The target was the large ribosomal subunit protein eL22 from Cyanidiaceae, and the binder was a nanobody (VHH) of 122 residues. All structures and binding outcomes described here were computed rather than measured.

Target sequence: MLAKTKKGSGTKKASNRRFVLDCSAPVGDAILDTASLEKFLQDRIKVNGKVGQLGDVVAVTRDGRTRITVLTRVPFSKRYLKYLAKKYLKKQQLRDFLRVVATGPDTYELRYFSIHDEDVEKDQEDMEDEE

Starting nanobody: QVQLVESGGGLVQAGGSLRLSCAASGSGFRILLVGWYRQAPGKQRELVAVIFGGRVTRYADSVEGRSTISSDNAKNTVYLQLSSLKPEDTAVYYCNALTQPLRDPDAHEKYWGQGTQVTVSS

Residues are numbered sequentially along each chain, without an antibody numbering scheme. The site comprised three stretches of the target: Gly28 to Ile31, which included the acidic Asp29; a helix and loop bearing Gln92, Gln93, Leu94, Asp96 and Phe97; and a strand and loop running from Tyr112 to His116. Each candidate was made by editing the best binder found up to that point, termed the parent sequence, and was compared with it.

The R30I+L33F form of the binder was predicted to grip the target more tightly. In CDR1, Arg30 had rested on target Ile115, whereas Ile30 made no lasting contact. Leu33 had packed against target Asp29, and the larger Phe33 also reached Ile31 and Tyr112. This wider coverage may have offset contacts lost from CDR2, as may a new hydrogen bond from binder Tyr37 to the Asp29 backbone. Both edits were kept.

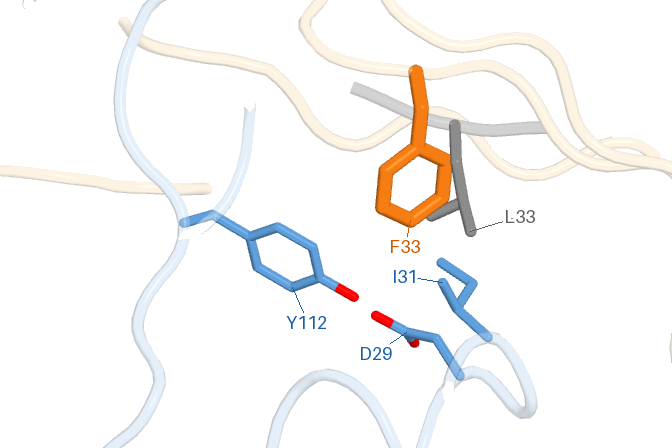
L33F beside target Asp29, Ile31 and Tyr112, with the old side chain in gray, the new one in orange and target residues in blue. Dashes in these pictures mark polar contacts in a single prediction; the discussion ignores those that don't recur across predictions.

For I30R+F33I+H108F, the prediction was looser binding. The restored Arg30 only grazed target Ile115, Ile33 retained the partners of Phe33, and Phe108 in CDR3 lay on target Tyr112 as histidine had. The edited positions thus explained little, although the binder lost its Tyr37 hydrogen bond and the packing of Gln100 on target Ser114.

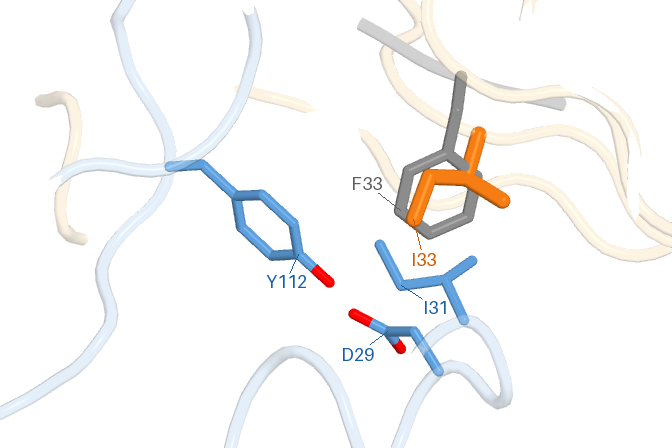
F33I with target Asp29, Ile31 and Tyr112.

F52W+V56L appeared strongly unfavorable to predicted binding. In the parent's CDR2, Phe52 lay against target Ile31, Leu94 and Phe97, and Val56 against Phe97. Both replacements were bulkier and may have crowded this hydrophobic patch, but the candidate could not be placed reliably on the target.

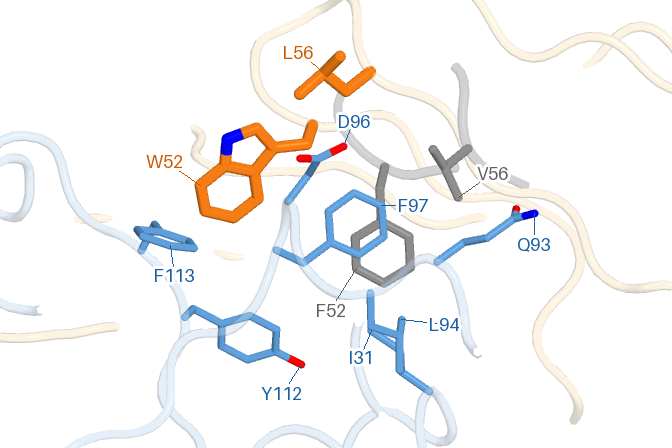
F52W and V56L near target Ile31, Leu94, Phe97 and Tyr112.

With G53N+L98I, predicted binding weakened sharply. Gly53 in CDR2 had skimmed target Phe97, and Leu98 in CDR3 had packed on Tyr112. Asparagine restricts a backbone more than glycine does, and isoleucine branches closer to the backbone than leucine. Either could have disturbed the fit, though no dependable complex emerged to show this.

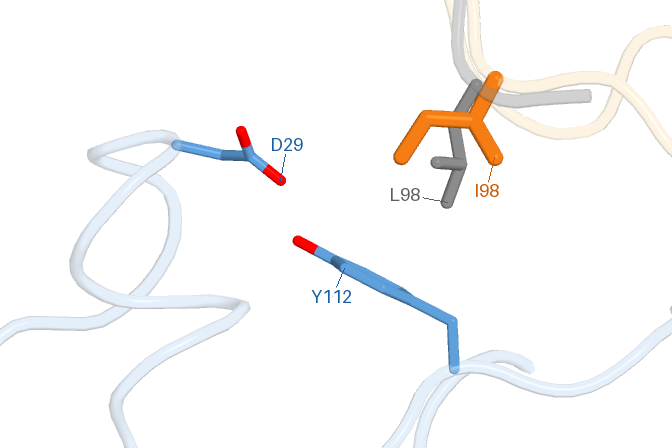
L98I, laid onto the parent's pose, with target Asp29 and Tyr112.

The L32D+L98I form was expected to hold the target far less tightly, and its binding position was likewise uncertain. Binder Leu32 had lightly touched target Phe97, Tyr112 and Phe113, aromatic surroundings that would poorly accommodate a carboxylate. L98I had now featured in two large declines, but never alone.

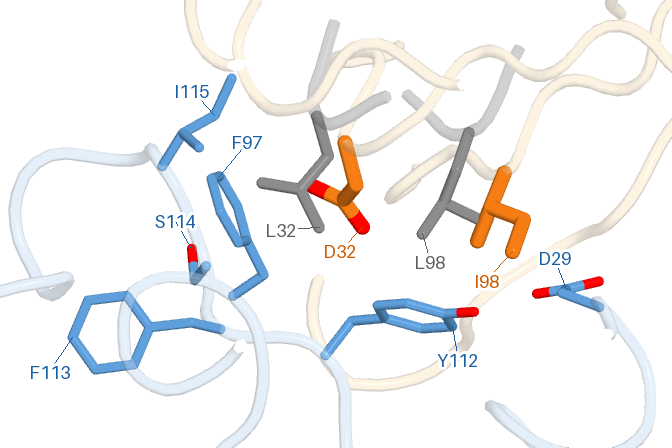
L32D and L98I near target Asp29, Phe97, Tyr112 and Phe113.

In the case of F52I+Q100M+H108R, modelled binding was much looser. The edits removed the binder's ring from the patch around target Phe97, replaced an amide beside Ser114 with a nonpolar chain, and substituted a long cation for the ring on Tyr112. Without a trustworthy model of the complex, their effects could not be separated.

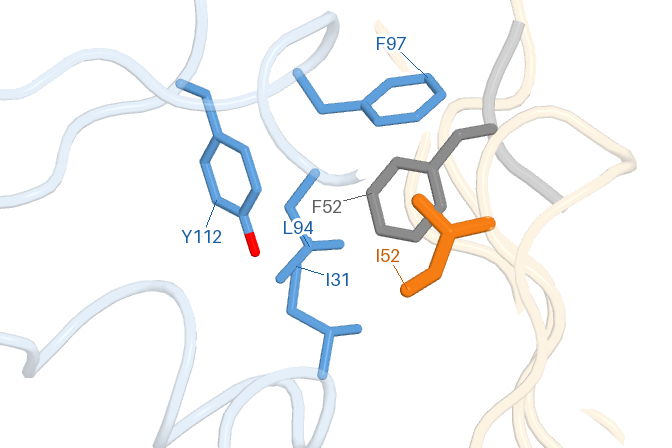
F52I with target Ile31, Leu94, Phe97 and Tyr112.

Placed in the parent sequence, L32F+F33Y+V56L seemed highly detrimental to predicted binding. All three enlarged binder side chains already at the interface: position 32 near the target's aromatic residues, 33 against Asp29, Ile31 and Tyr112, and 56 against Phe97. Crowding was plausible, but the candidate's placement was too uncertain to confirm it.

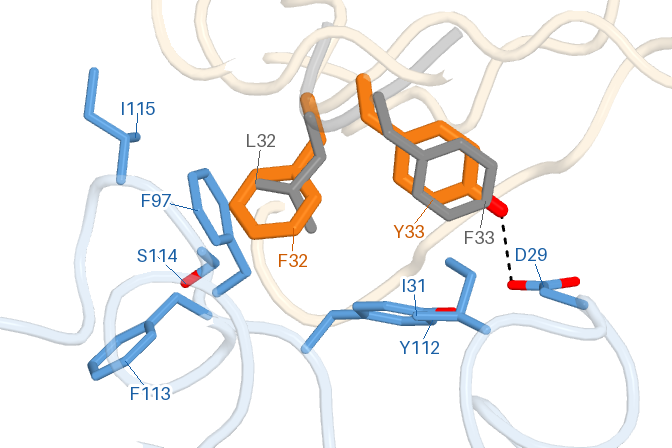
F33Y and L32F near target Asp29, Ile31, Phe97 and Tyr112.

With F33I+F52I+L98K, computed binding improved greatly. Lys98 preserved the packing of leucine on target Tyr112 and added a salt bridge to Asp29, a dual role suited to its hydrocarbon stem and charged tip. Ile33 stayed on Asp29 and Tyr112 but released Ile31, while Ile52 kept Ile31 and Phe97 and exchanged Leu94 for Tyr112. Binder Val50, Arg55 and Arg58 gained packing on Ala30, Phe97 and Ile31, respectively, although the Tyr37 hydrogen bond disappeared.

Each isoleucine edit had earlier accompanied a decline, so the salt bridge or the combination may have made the difference. This candidate became the parent sequence.

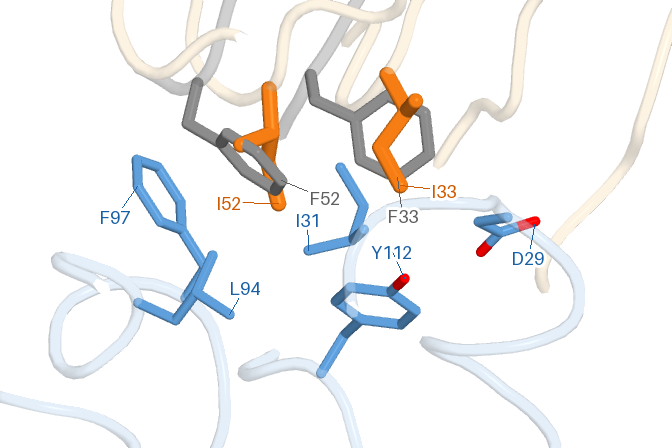
F52I and F33I among target Asp29, Ile31, Leu94, Phe97 and Tyr112.

The P105D+H108F form was predicted to grip more tightly. In CDR3, Pro105 had packed on target His116, which Asp105 only brushed. Phe108 maintained the contact with target Tyr112 using a less polar ring, and binder Gln100 gained a hydrogen bond to Ser114. Removing proline may have let the loop settle differently. H108F had previously appeared in a weaker candidate, so its own contribution remained unclear. Both edits were carried forward.

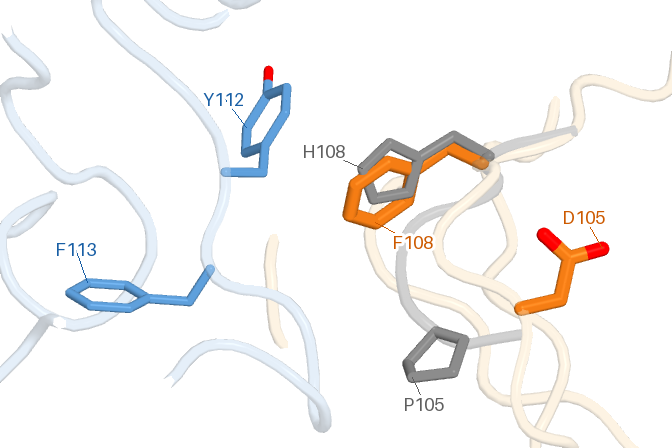
P105D and H108F with target Tyr112 and Phe113, the earlier binder laid onto the new pose.

For I52F+L102I+D104F, the models indicated much looser binding. Phe52 regained target Leu94 without losing other partners. Binder Leu102 and Asp104 had been marginal contacts, whereas Ile102 packed on Ile115 and both new residues formed backbone hydrogen bonds to His116. These gains did not explain the decline, and showed that a more extensive interface need not be a more favorable one.

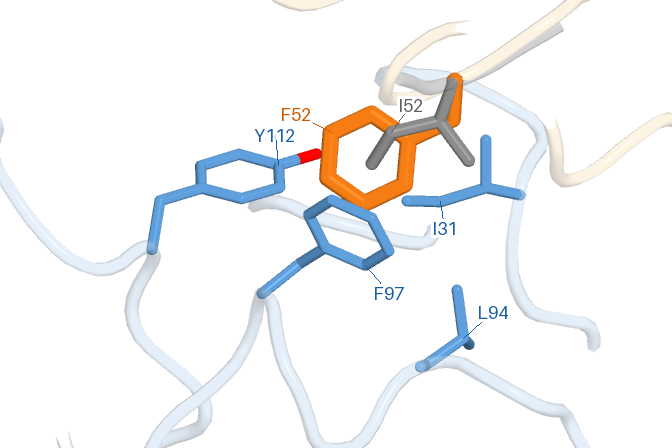
I52F with target Ile31, Leu94, Phe97 and Tyr112.

I33L+R103S seemed inconsequential for predicted binding. Leu33 covered target Asp29 and Tyr112 just as its isomer had. Ser103 lost the backbone hydrogen bond that Arg103 made to target His116, and binder Phe108 replaced Gln100 against Ser114, suggesting some freedom in CDR3. The parent sequence was retained.

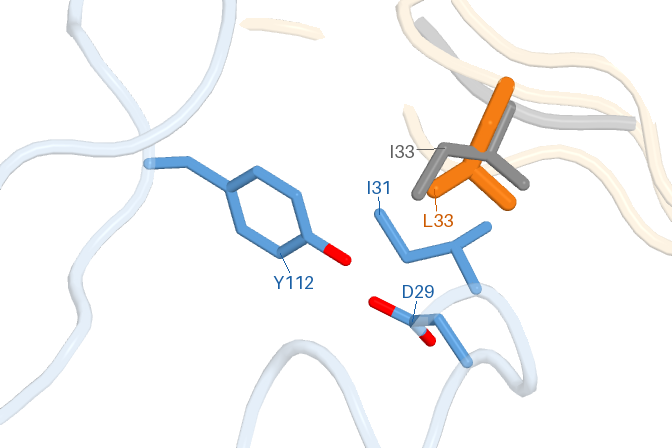
I33L beside target Asp29, Ile31 and Tyr112.

With Q100V+D104H, predicted binding held steady. Val100 still packed on target Ser114 and Ile115 but could not reproduce the glutamine's hydrogen bond, which therefore appeared dispensable. His104, like the aspartate before it, remained at the fringe near target His116. Neither edit was adopted.

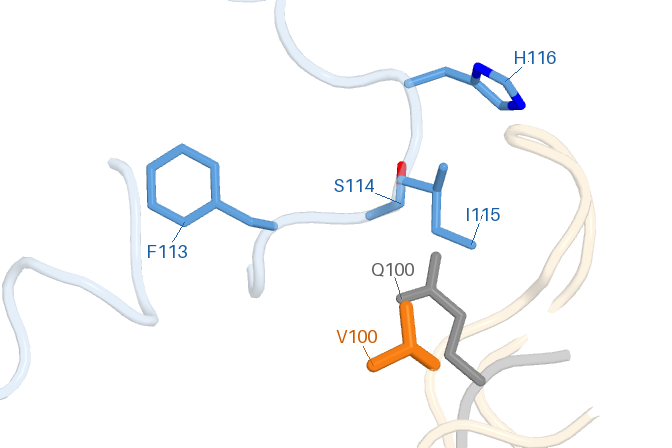
Q100V along target Phe113, Ser114, Ile115 and His116.

The R58P+D106G form was expected to grip far less tightly. Arg58 in CDR2 had packed on target Ile31 and hydrogen-bonded to the backbones of Ile31 and Gln92, and proline did neither. Binder Val50 also lost Ala30 and Ile31, and Ile52 lost Tyr112, while Arg55 and Thr57 found new hydrogen bonds. Loss of the arginine anchor was the likelier cause, although Gly106 also gave up the faint contacts of Asp106 with target Ser114 and His116.

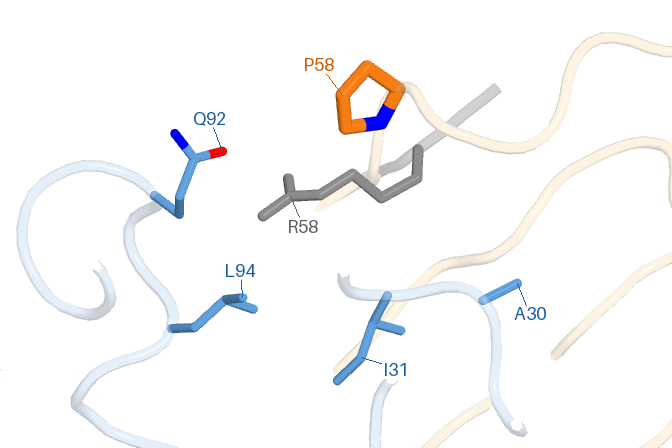
R58P with target Ala30, Ile31, Gln92 and Leu94.

In the case of I33K+V50I+D106L, computed binding was much looser. Lys33 hydrogen-bonded to the backbone of target Asp29 and reached Ile31, but abandoned Tyr112, as did binder Leu32 and Ile52. Ile50 kept the valine's contacts with Ala30 and Ile31, and Leu106 had no stable partner. Uncovering Tyr112 may have been costly, though both candidates that replaced Asp106 had now fared poorly.

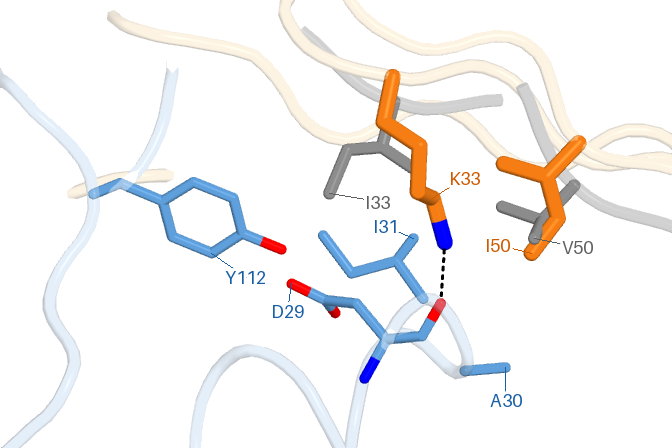
V50I and I33K near target Asp29, Ala30, Ile31 and Tyr112.

L102H+R103I appeared neutral for modelled binding and was not kept. His102 touched target Ile115 as lightly as leucine had, and Ile103 lost the backbone hydrogen bond to His116. That bond again seemed to contribute little.

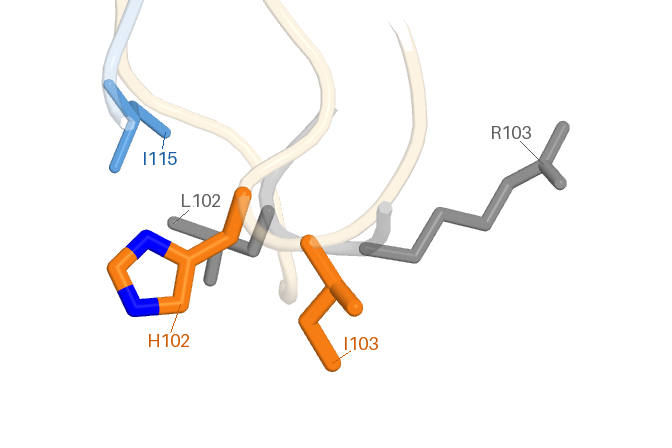
L102H and R103I beside target Ile115.

With L102F+K110H, predicted binding was essentially unchanged, as was the parent sequence. Phe102 packed more fully on target Ile115, while His110 reduced the salt bridge between Lys110 and target Asp29 to a glancing contact. The effects may have cancelled, or binder Lys98 may have sufficed to pair with that charge.

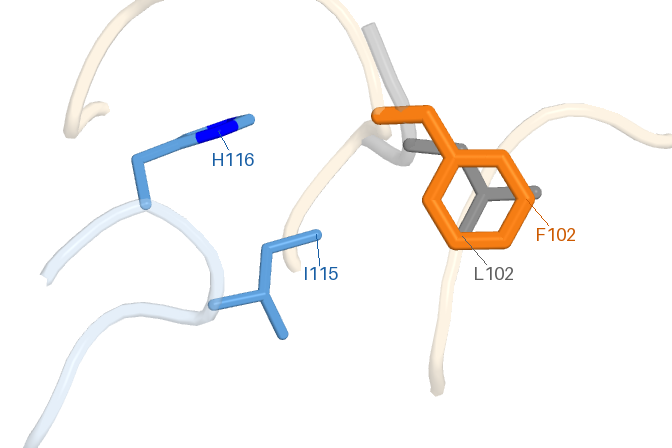
L102F with target Ile115 and His116.

The R103K+D105E form was predicted to grip just as tightly as the parent and was not adopted. Both edits conserved charge. Lys103 lost the backbone hydrogen bond to target His116, while the longer Glu105 packed against that histidine, consistent with a tolerant edge of the interface.

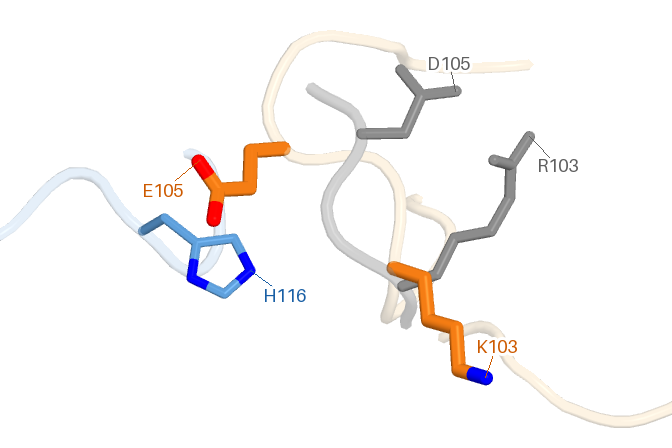
D105E and R103K near target His116.

The best design overall was therefore the candidate that introduced P105D+H108F. It differed from the start by R30I+L33I+F52I+L98K+P105D+H108F, had a confidently modelled interface and was predicted to bind far better.

Final nanobody: QVQLVESGGGLVQAGGSLRLSCAASGSGFIILIVGWYRQAPGKQRELVAVIIGGRVTRYADSVEGRSTISSDNAKNTVYLQLSSLKPEDTAVYYCNAKTQPLRDDDAFEKYWGQGTQVTVSS

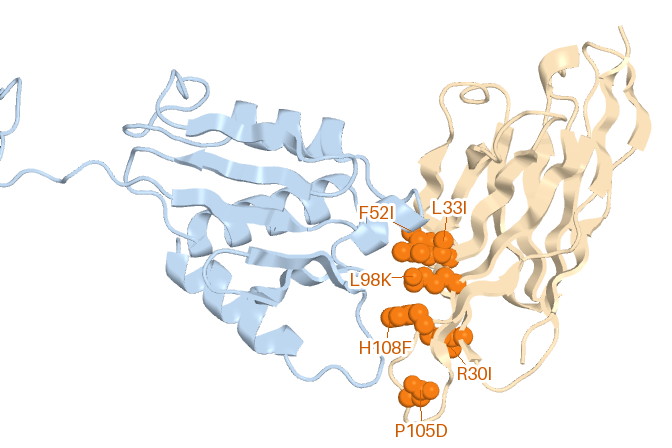
The final complex, with the target in pale blue, the binder in pale orange and side chains differing from the start as orange spheres.

Taken together, the predictions favored a binder that covered the target's hydrophobic surface with moderately sized side chains and paired its acidic residues with cations. Target Tyr112 was enclosed by binder Leu32, Ile33, Ile52, Lys98 and Phe108, with leucine apparently as acceptable as isoleucine at 33. Binder Leu47, Val50 and Ile52 covered the patch formed by Ala30, Ile31 and Phe97. Lys98 and the seemingly more replaceable Lys110 paired with target Asp29, Arg55 paired with Asp96, and Arg58 held the backbone of Ile31 and Gln92. Binder positions 100 and 102 to 105 tolerated several substitutions, but extra contacts toward target Ile115 and His116 brought no evident gain.

The predictions disfavored candidates with added bulk at binder positions 32, 52 or 56, a charge at 32 or 33, asparagine at 53, isoleucine at 98, proline at 58, or a replacement for Asp106. Because these edits were always made alongside others, each remains a caution rather than an isolated effect.